# Mutations in a helical minibinder against a GldM domain protein

The target is a gliding motility-associated protein GldM C-terminal domain-containing protein from Weeksellaceae, and the binder has 89 residues.

Target sequence: MKSIFFHSRWYLMCLLFFGYTQSFAQLSQNQEGSPAQCTQKLKLISDKMMFTQNRQEKPVKVDIIIDPLSSTIKTILQEPGQKVPSERIYQIKNMNCTVNDNFTFGRVIYSVASNNPDGSFSSGEFLLEATKRGLFFSNTIDPPQDKAIIPITKFEKL

Starting binder: MALTEQKRRNIRKGNEFMQEQMAEVRAQPRPSLDQLENLAKMLQFPLNYFREQAEETDDPEARAFFEEQARALAALLEEAEQRIREARQ

The predicted pose of the binder on its target:
């Protein structure tokens, strides 16, 4: 095992890795007529990740661009001292939208697919959850040691 | 760096996924520039990885596999780049 798997950069790369845990038959489910707020292009901004297993917070610049018309989610992550941000592009295969129109209550669940930088196939699920405590973005299928929640500090409709 | 049958299968599935993304683009009368540029970005990292692995391995079977995967993605990237040029005109 290389120590780089446990470095803070590795945690950010692990956020971008999906476990192979879902049947693709589930990805064919389509929510036609999604509410208007979930068809709008969004930019989500944060400055940290909160790791659920050890409750540790890590500083990281986060931009998440959700573009339903092109069916993409783009994540741009940059740790302190990192010269080139880490960018990943995911295809939205299905979207389940139960969030209200001002994103203060409810959730959006994105079923996504991508290929990893090593060319292997990846599928996963992102959650955008609106609560009284704020708006949070997470990867729901990461193993517990890698599971992180991104608290959204700025939300822009594009 | 062992090239297991499971790893080959996962890589083939990744290439099939990229073929599917290109097929969706081909089915659209006017794919957006953003869509094309995102597709090209998704192709570049695995293509570079396959070329590096083909160069580094001393196993001829692994080399042939990575070269085959690289050729497939290079063809898709060339098509995406041509469509980007056309969309910019």
């Amino acid at each position: 095992m290389k120590s780089i798997f446990f470095h803070s950069r590795w945690y950010l790369m692990c956020l971008l890795f999906f476990g192979y845990t879902q049947s693709f038959a589930q990805l064919s489910q389509n929510q036609e007529g999604s509410p208007a707020q979930c068809t709008q292009k969004l930019k989500l901004i944060s400055d940290k990740m909160m790791f659920t297993q050890n409750r540790q917070e890590k500083p990281v610049k986060v931009d998440i661009i959700i573009d339903p018309l092109s069916s993409t989610i783009k994540t741009i992550l940059q740790e302190p001292g990192q010269k080139v941000p880490s960018e990943r592009i995911y295809q939205i295969k299905n979207m389940n939208c139960t969030v209200n129109d001002n994103f203060t209550f409810g959730r959006v669940i994105y079923s996504v697919a991508s290929n990893n930088p090593d060319g292997s196939f990846s599928s996963g699920e992102f959650l955008l959850e609106a609560t009284k405590r704020g708006l949070f973005f997470s990867n729901t299928i990461d193993p517990p040691q890698d599971k992180a929640i991104i608290p959204i500090t700025k939300f822009e409709k594009l | 760096m062992a090239l297991t049958e499971q790893k080959r299968r996962n890589i083939r599935k990744g290439n099939e996924f990229m073929q599917e993304q290109m097929a969706e683009v081909r089915a659209q009368p006017r794919p957006s520039l953003d869509q094309l540029e995102n597709l090209a970005k998704m192709l570049q990292f695995p293509l570079n990885y396959f070329r590096e692995q083909a160069e580094e391995t001393d196993d001829p079977e692994a080399r042939a596999f990575f070269e085959e995967q690289a050729r497939a993605l290079a063809a898709l990237l060339e098509e995406a780049e041509q469509r980007i040029r056309e969309a910019r005109q």

The site spans target strands bearing Lys74, Glu87 to Lys93, Ala113 to Asn116 and Gly119 to Phe121, together with the turn at Pro117 and Asp118. Binder helix 1 lies toward Gln91 and Phe121, while helix 2 runs from Lys74 past Ile89 to the turn. All structures and effects on binding described here come from prediction, not from experiment. Each variant is compared with its parent, the best design up to that point.

## The faces of helices 1 and 2

M42N+F50T sharply decreases predicted affinity. In the parent, binder Met42 rests on target Ile89 and binder Phe50 covers target Gly119. The variant cannot be placed on the target with confidence. Both replacements are smaller and more polar, so a loss of nonpolar contact is a plausible cause, although their effects cannot be separated.

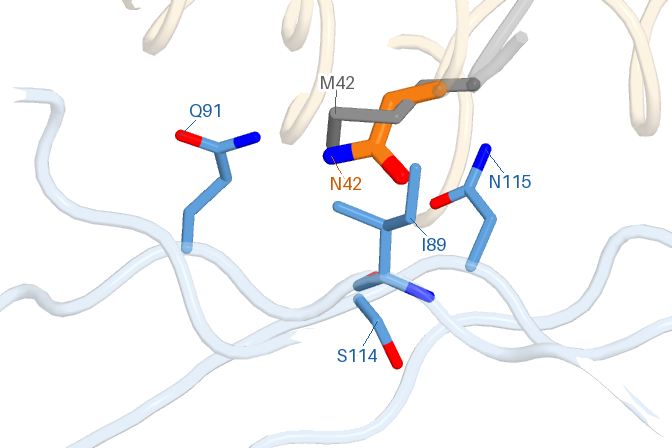
M42N beside target Ile89, Gln91, Ser114 and Asn115, with the old side chain in gray, the new one in orange and target residues in blue. These views use one predicted model apiece and draw its polar contacts as dashes; the discussion ignores those that don't recur across predictions.

F17I+F45V is strongly disfavored by the calculation. Binder Phe17 sits among target Gln91, Ala113, Ser114 and Phe121, and binder Phe45 lies against target Pro117. No reliable complex emerges once both rings are gone. Isoleucine and valine remain hydrophobic, but they have less reach and their β-branching suits a helix less well. Either mutation could be responsible.

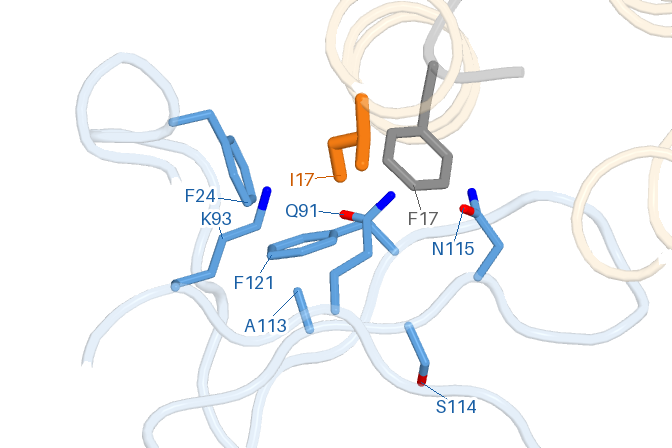
F17I with target Gln91, Ala113, Ser114, Asn115 and Phe121.

With G14S, computed binding goes down steeply. Binder Gly14 only grazes target Asn115, Gly119, Ser120 and Phe121. Serine hydrogen-bonds to the Gly119 backbone and presses on Phe121, but the binder shifts and its Asn10 loses a backbone hydrogen bond to Phe121. The helix seems to pass so close to the target here that even a small side chain displaces it.

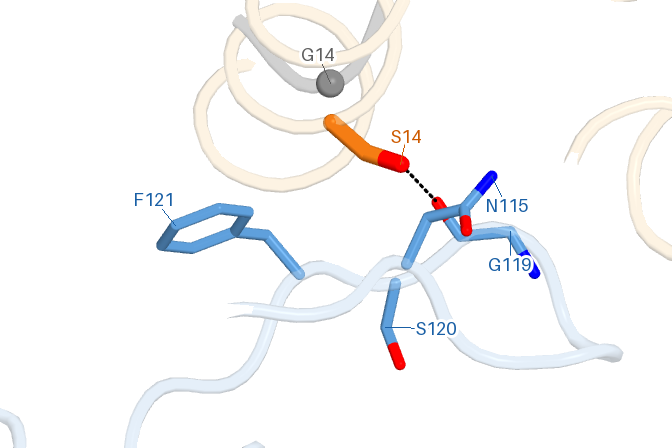
G14S next to target Asn115, Gly119, Ser120 and Phe121.

K13E also brings a large decrease in predicted affinity. Binder Lys13 lies against the ring of target Phe121, whereas glutamate hardly reaches it. The hydrogen bonds from binder Asn10 to Phe121 and from binder Asn38 to target Lys74 disappear as well. Lysine's long aliphatic stem and positive charge probably suit an aromatic neighbor better than a shorter acid does.

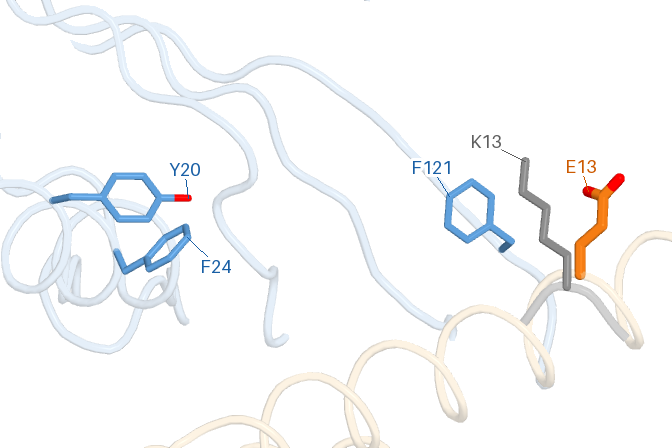
K13E with target Tyr20, Phe24 and Phe121.

The calculation strongly disfavors K41N. Binder Lys41 forms a salt bridge with target Glu87 and leans on Ile89, although it also lies near the like charge of target Lys74. Asparagine removes that repulsion and keeps the Ile89 contact, but offers Glu87 only a neutral hydrogen bond. The salt bridge appears to be worth more than the repulsion costs.

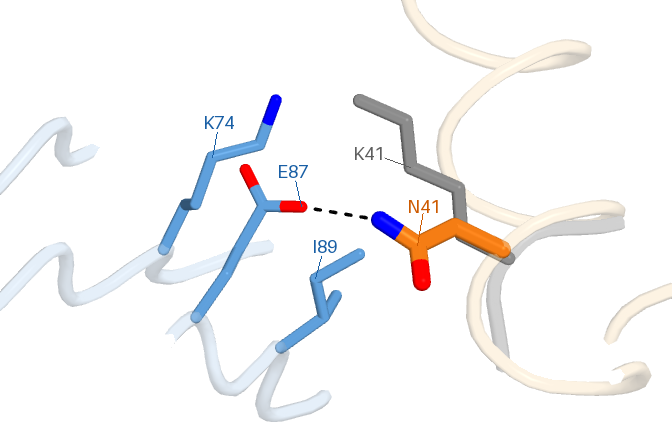
K41N among target Lys74, Glu87 and Ile89.

## The ends of helix 1 and the body of helix 3

N10Q+E24M increases predicted affinity, and this variant becomes the parent. Binder Gln10 keeps the backbone hydrogen bond that Asn10 made with target Phe121. At binder position 24, a salt bridge to target Lys93 gives way to a faint methionine contact with Gln91. Elsewhere, binder Lys7 gains a salt bridge to target Asp118. Glutamine is a better helix former than asparagine and may steady this end of helix 1, but the pair does not reveal which mutation helps.

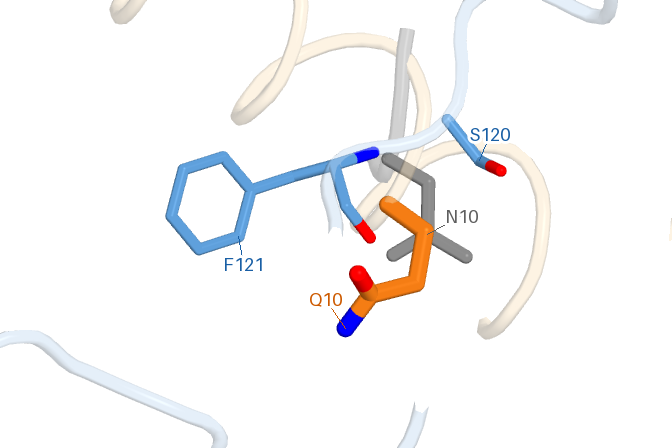
N10Q alongside target Ser120 and Phe121.

Computed binding goes far down with L73Y+A80V. Both positions are in binder helix 3, and neither has a lasting target contact before or after mutation. The interface nevertheless rearranges: binder Gln10 loses its backbone bond to Phe121, and Tyr49 replaces Phe50 against target Gly119. Binder Phe17 and Phe45 pick up contacts with target Asn115 and Arg88, respectively. The bulkier side chains may disturb the helical bundle and so alter how it meets the target.

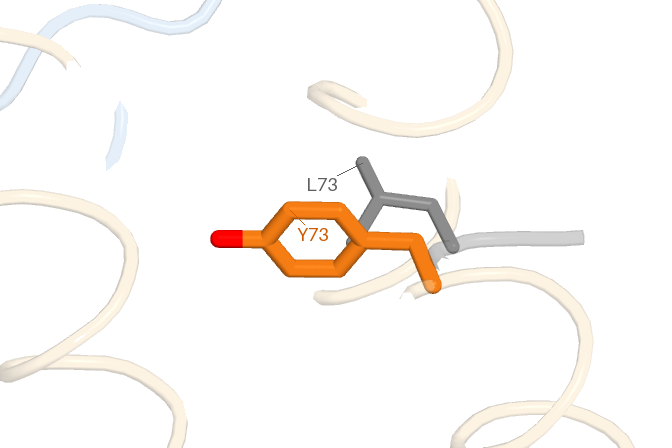
L73Y in the binder, with no target residue near enough to be drawn.

K7V is heavily disfavored by the calculation. Binder Lys7 supplies the parent's salt bridge to target Asp118, and with valine the binder has no dependable position on the target. A short, uncharged side chain cannot pair with the aspartate, which probably accounts for part of the loss.

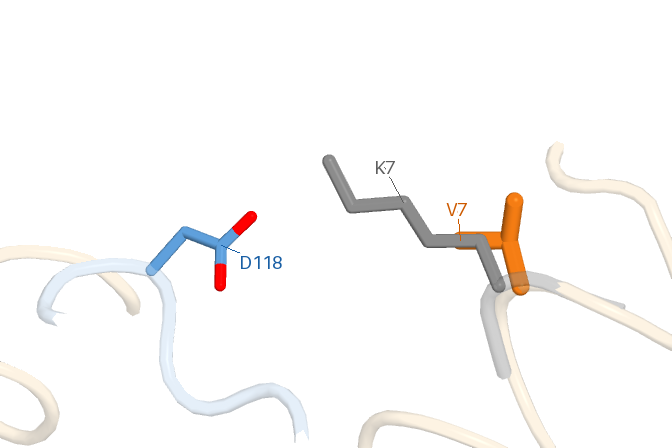
K7V near target Asp118, with the variant superimposed on the parent's pose.

## Around the Ala113 to Phe121 hairpin

Predicted affinity decreases greatly for G14N+M24F. In the parent, binder Gly14 skims the target hairpin and binder Met24 brushes target Gln91. The modelled complex is too uncertain to show new contacts. Given the serine result, crowding at position 14 is a likely cause, though the phenylalanine may contribute.

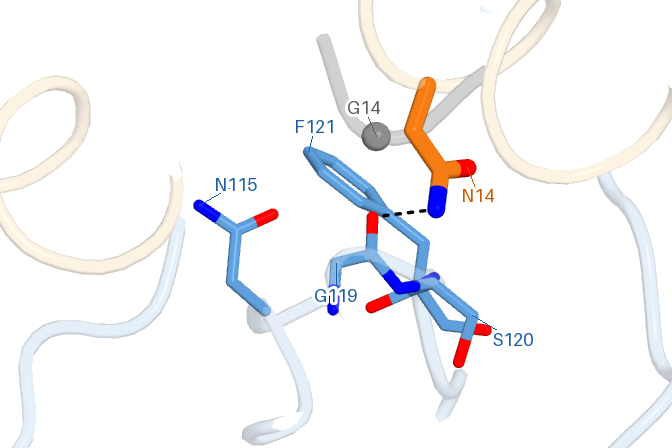
G14N with target Asn115, Gly119, Ser120 and Phe121.

P46A sends computed binding sharply down. Binder Pro46 makes only light contact with target Asn115, Pro117 and Gly119, yet alanine leaves no trustworthy pose. Such slight contacts do not explain so large an effect. Proline bends helices, and it may give helix 2 the shape needed to follow the target's turn.

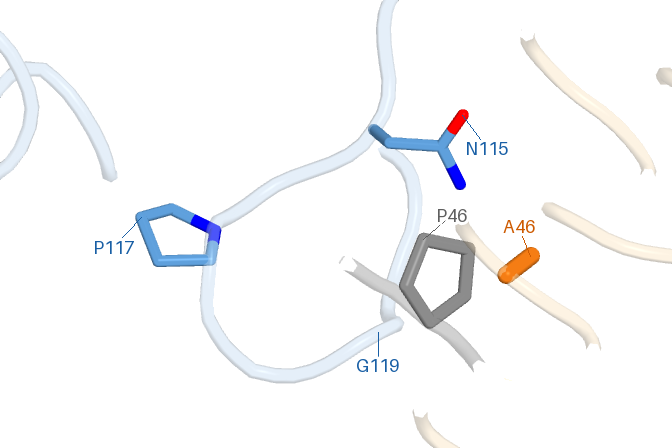
P46A facing target Asn115, Pro117 and Gly119.

F17W causes a large decrease in predicted affinity. Binder Phe17 is enclosed by target Gln91, Ala113, Ser114 and Phe121, and the tryptophan variant fails to settle into a credible complex. The indole may be too large for this space. Together with the earlier variant containing isoleucine, this suggests a close fit to phenylalanine.

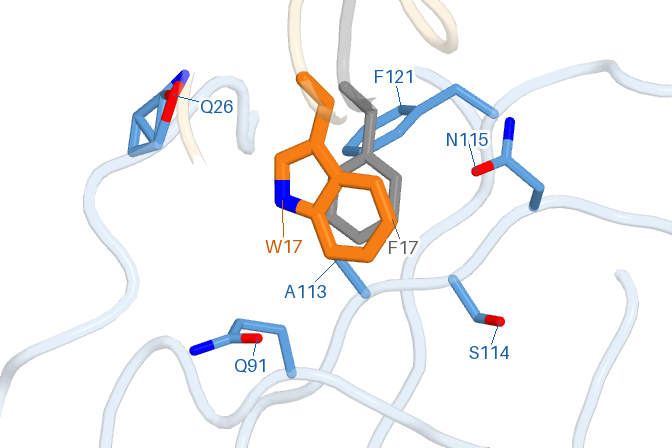
F17W among target Gln26, Gln91, Ala113, Ser114, Asn115 and Phe121.

## The rim of the interface

M24E+Q82R leaves computed binding essentially unchanged, and the parent is kept. Binder Met24 lightly touches target Gln91. The restored glutamate lies loosely near Gln91 and Lys93 without re-forming its salt bridge, while binder position 82 stays clear of the target as either residue. Position 24 thus seems to accept both side chains. This points toward N10Q as the source of the earlier gain, although Q82R prevents a clean comparison.

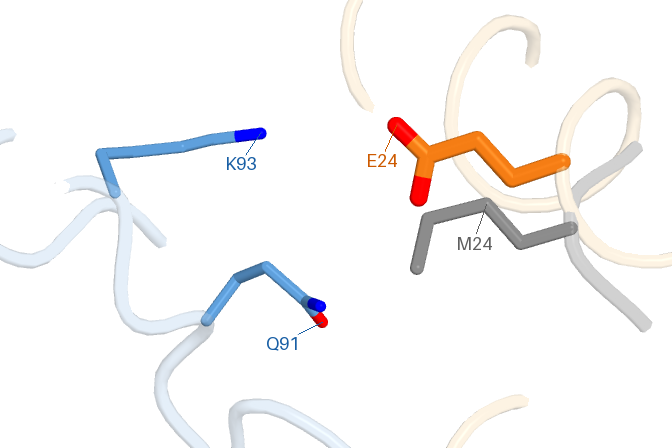
M24E beside target Gln91 and Lys93.

D34Q is disfavored by the calculation. Binder Asp34 sits at the edge of contact with target Lys41 and Lys74, and glutamine retains only a glancing contact with Lys74. Charges attract without tight packing, so the acid probably benefits from both lysines in a way the neutral amide cannot.

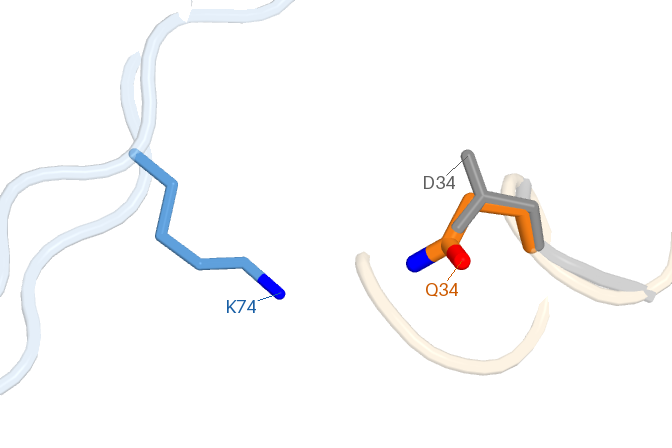
D34Q near target Lys74, with the parent binder superimposed on the variant's pose.

Predicted affinity decreases with K7N+M18Q. Binder Asn7 no longer reaches the target, so the salt bridge to Asp118 is lost, while Gln18 rests on target Asn115 as Met18 did. Binder Asp34 also comes near the like charge of target Asp67. The missing salt bridge is a reasonable suspect, but M18Q may share the cost. The contacts do not explain why the penalty is smaller than for K7V.

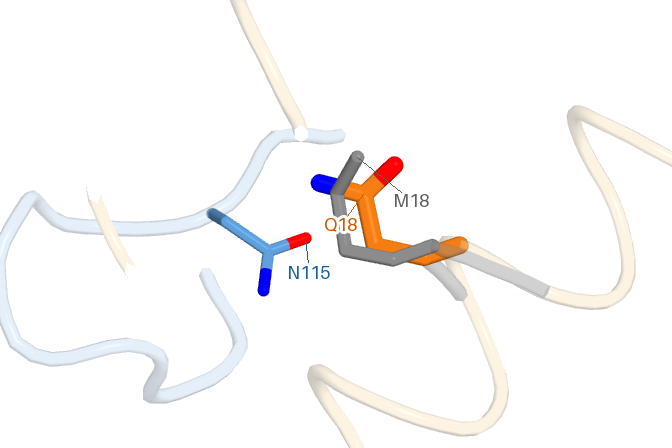
M18Q against target Asn115.

## Helix 2 along Glu87 to Ile89

Computed binding goes down a long way with M42Y. Binder Met42 contacts target Ile89. Tyrosine keeps that contact, extends to Ser114 and Asn115, and hydrogen-bonds to the backbones of Ile89 and Asn115. However, binder Lys41 loses its packing against Glu87 and Ile89. The rigid ring may gain its contacts by unseating this neighbor, where the slim, flexible methionine leaves room for it.

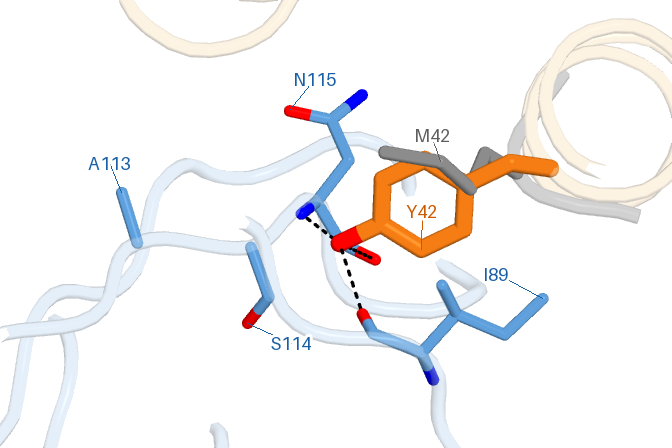
M42Y with target Ile89, Ala113, Ser114 and Asn115.

G14N+K41N is strongly disfavored by the calculation. It adds a side chain where binder Gly14 approaches the hairpin and removes the binder lysine that pairs with target Glu87. No well-defined complex results. The outcome agrees with those for G14S and K41N alone, and both mutations may contribute.

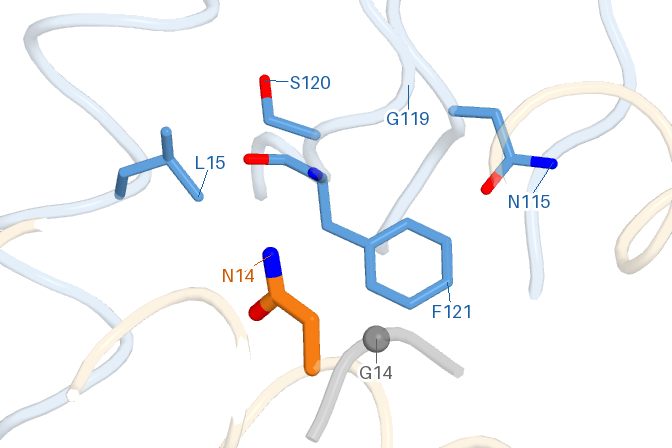
G14N near target Leu15, Asn115, Gly119, Ser120 and Phe121.

F45W increases predicted affinity and is carried forward. In the parent, binder Phe45 contacts target Phe6 and Pro117. Tryptophan instead lies along target Glu87, Arg88 and Ile89, next to the patch already held by binder Lys41 and Met42. Its broad indole probably covers the nonpolar parts of this strand more fully, with room that position 17 seems to lack.

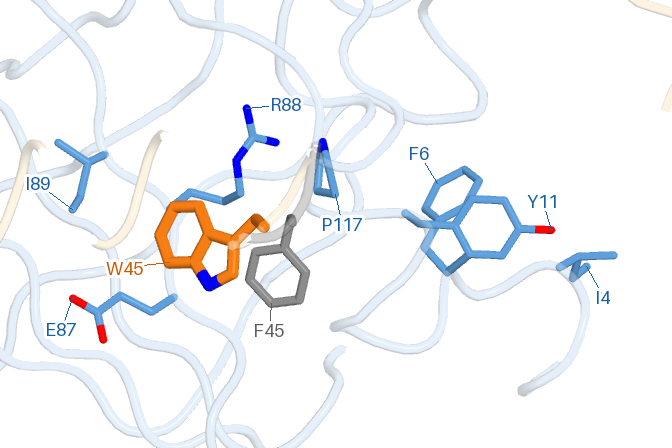
F45W with target Ile4, Phe6, Tyr11, Glu87, Arg88, Ile89 and Pro117.

## The complex as a whole

The best design carries N10Q+E24M+F45W. Its predicted affinity is far higher than that of the starting binder, and its interface is modelled with confidence.

Final binder: MALTEQKRRQIRKGNEFMQEQMAMVRAQPRPSLDQLENLAKMLQWPLNYFREQAEETDDPEARAFFEEQARALAALLEEAEQRIREARQ

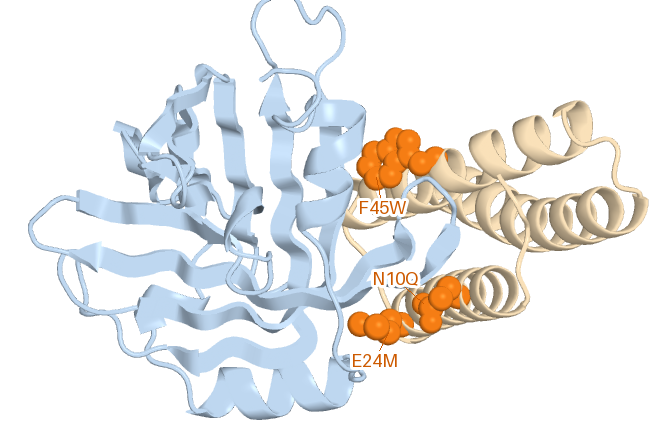
The final complex, with the target in pale blue, the binder in pale orange and the side chains that differ from the start as orange spheres.

On binder helix 1, the predictions favor a close approach to the target hairpin. That means glycine at position 14, phenylalanine at 17 between target Gln91 and Phe121, and lysine at 13 against the Phe121 ring. Lysine at 7 pairs with target Asp118. Glutamine at 10 keeps the backbone bond to Phe121 and touches Ser120, although its benefit is not isolated. Position 24 appears to tolerate methionine or glutamate.

On binder helix 2, they favor an acid at 34, which forms a salt bridge with target Lys41 in the final model, and lysine at 41 opposite target Glu87. Methionine at 42 and tryptophan at 45 cover target Ile89, and proline is preferred at 46. Binder Asn38, Tyr49 and Phe50 complete this face at target Lys74, Asp118 and Gly119, but none is tested alone.

The calculation disfavors adding a side chain at binder position 14, putting larger rings at 17 or 42, and removing or reversing the charges at 7, 13, 34 and 41. Added bulk in helix 3 and paired swaps of large hydrophobic side chains for smaller ones also lower computed binding. New hydrogen bonds do not by themselves raise predicted affinity here: both G14S and M42Y gain them while established contacts are lost.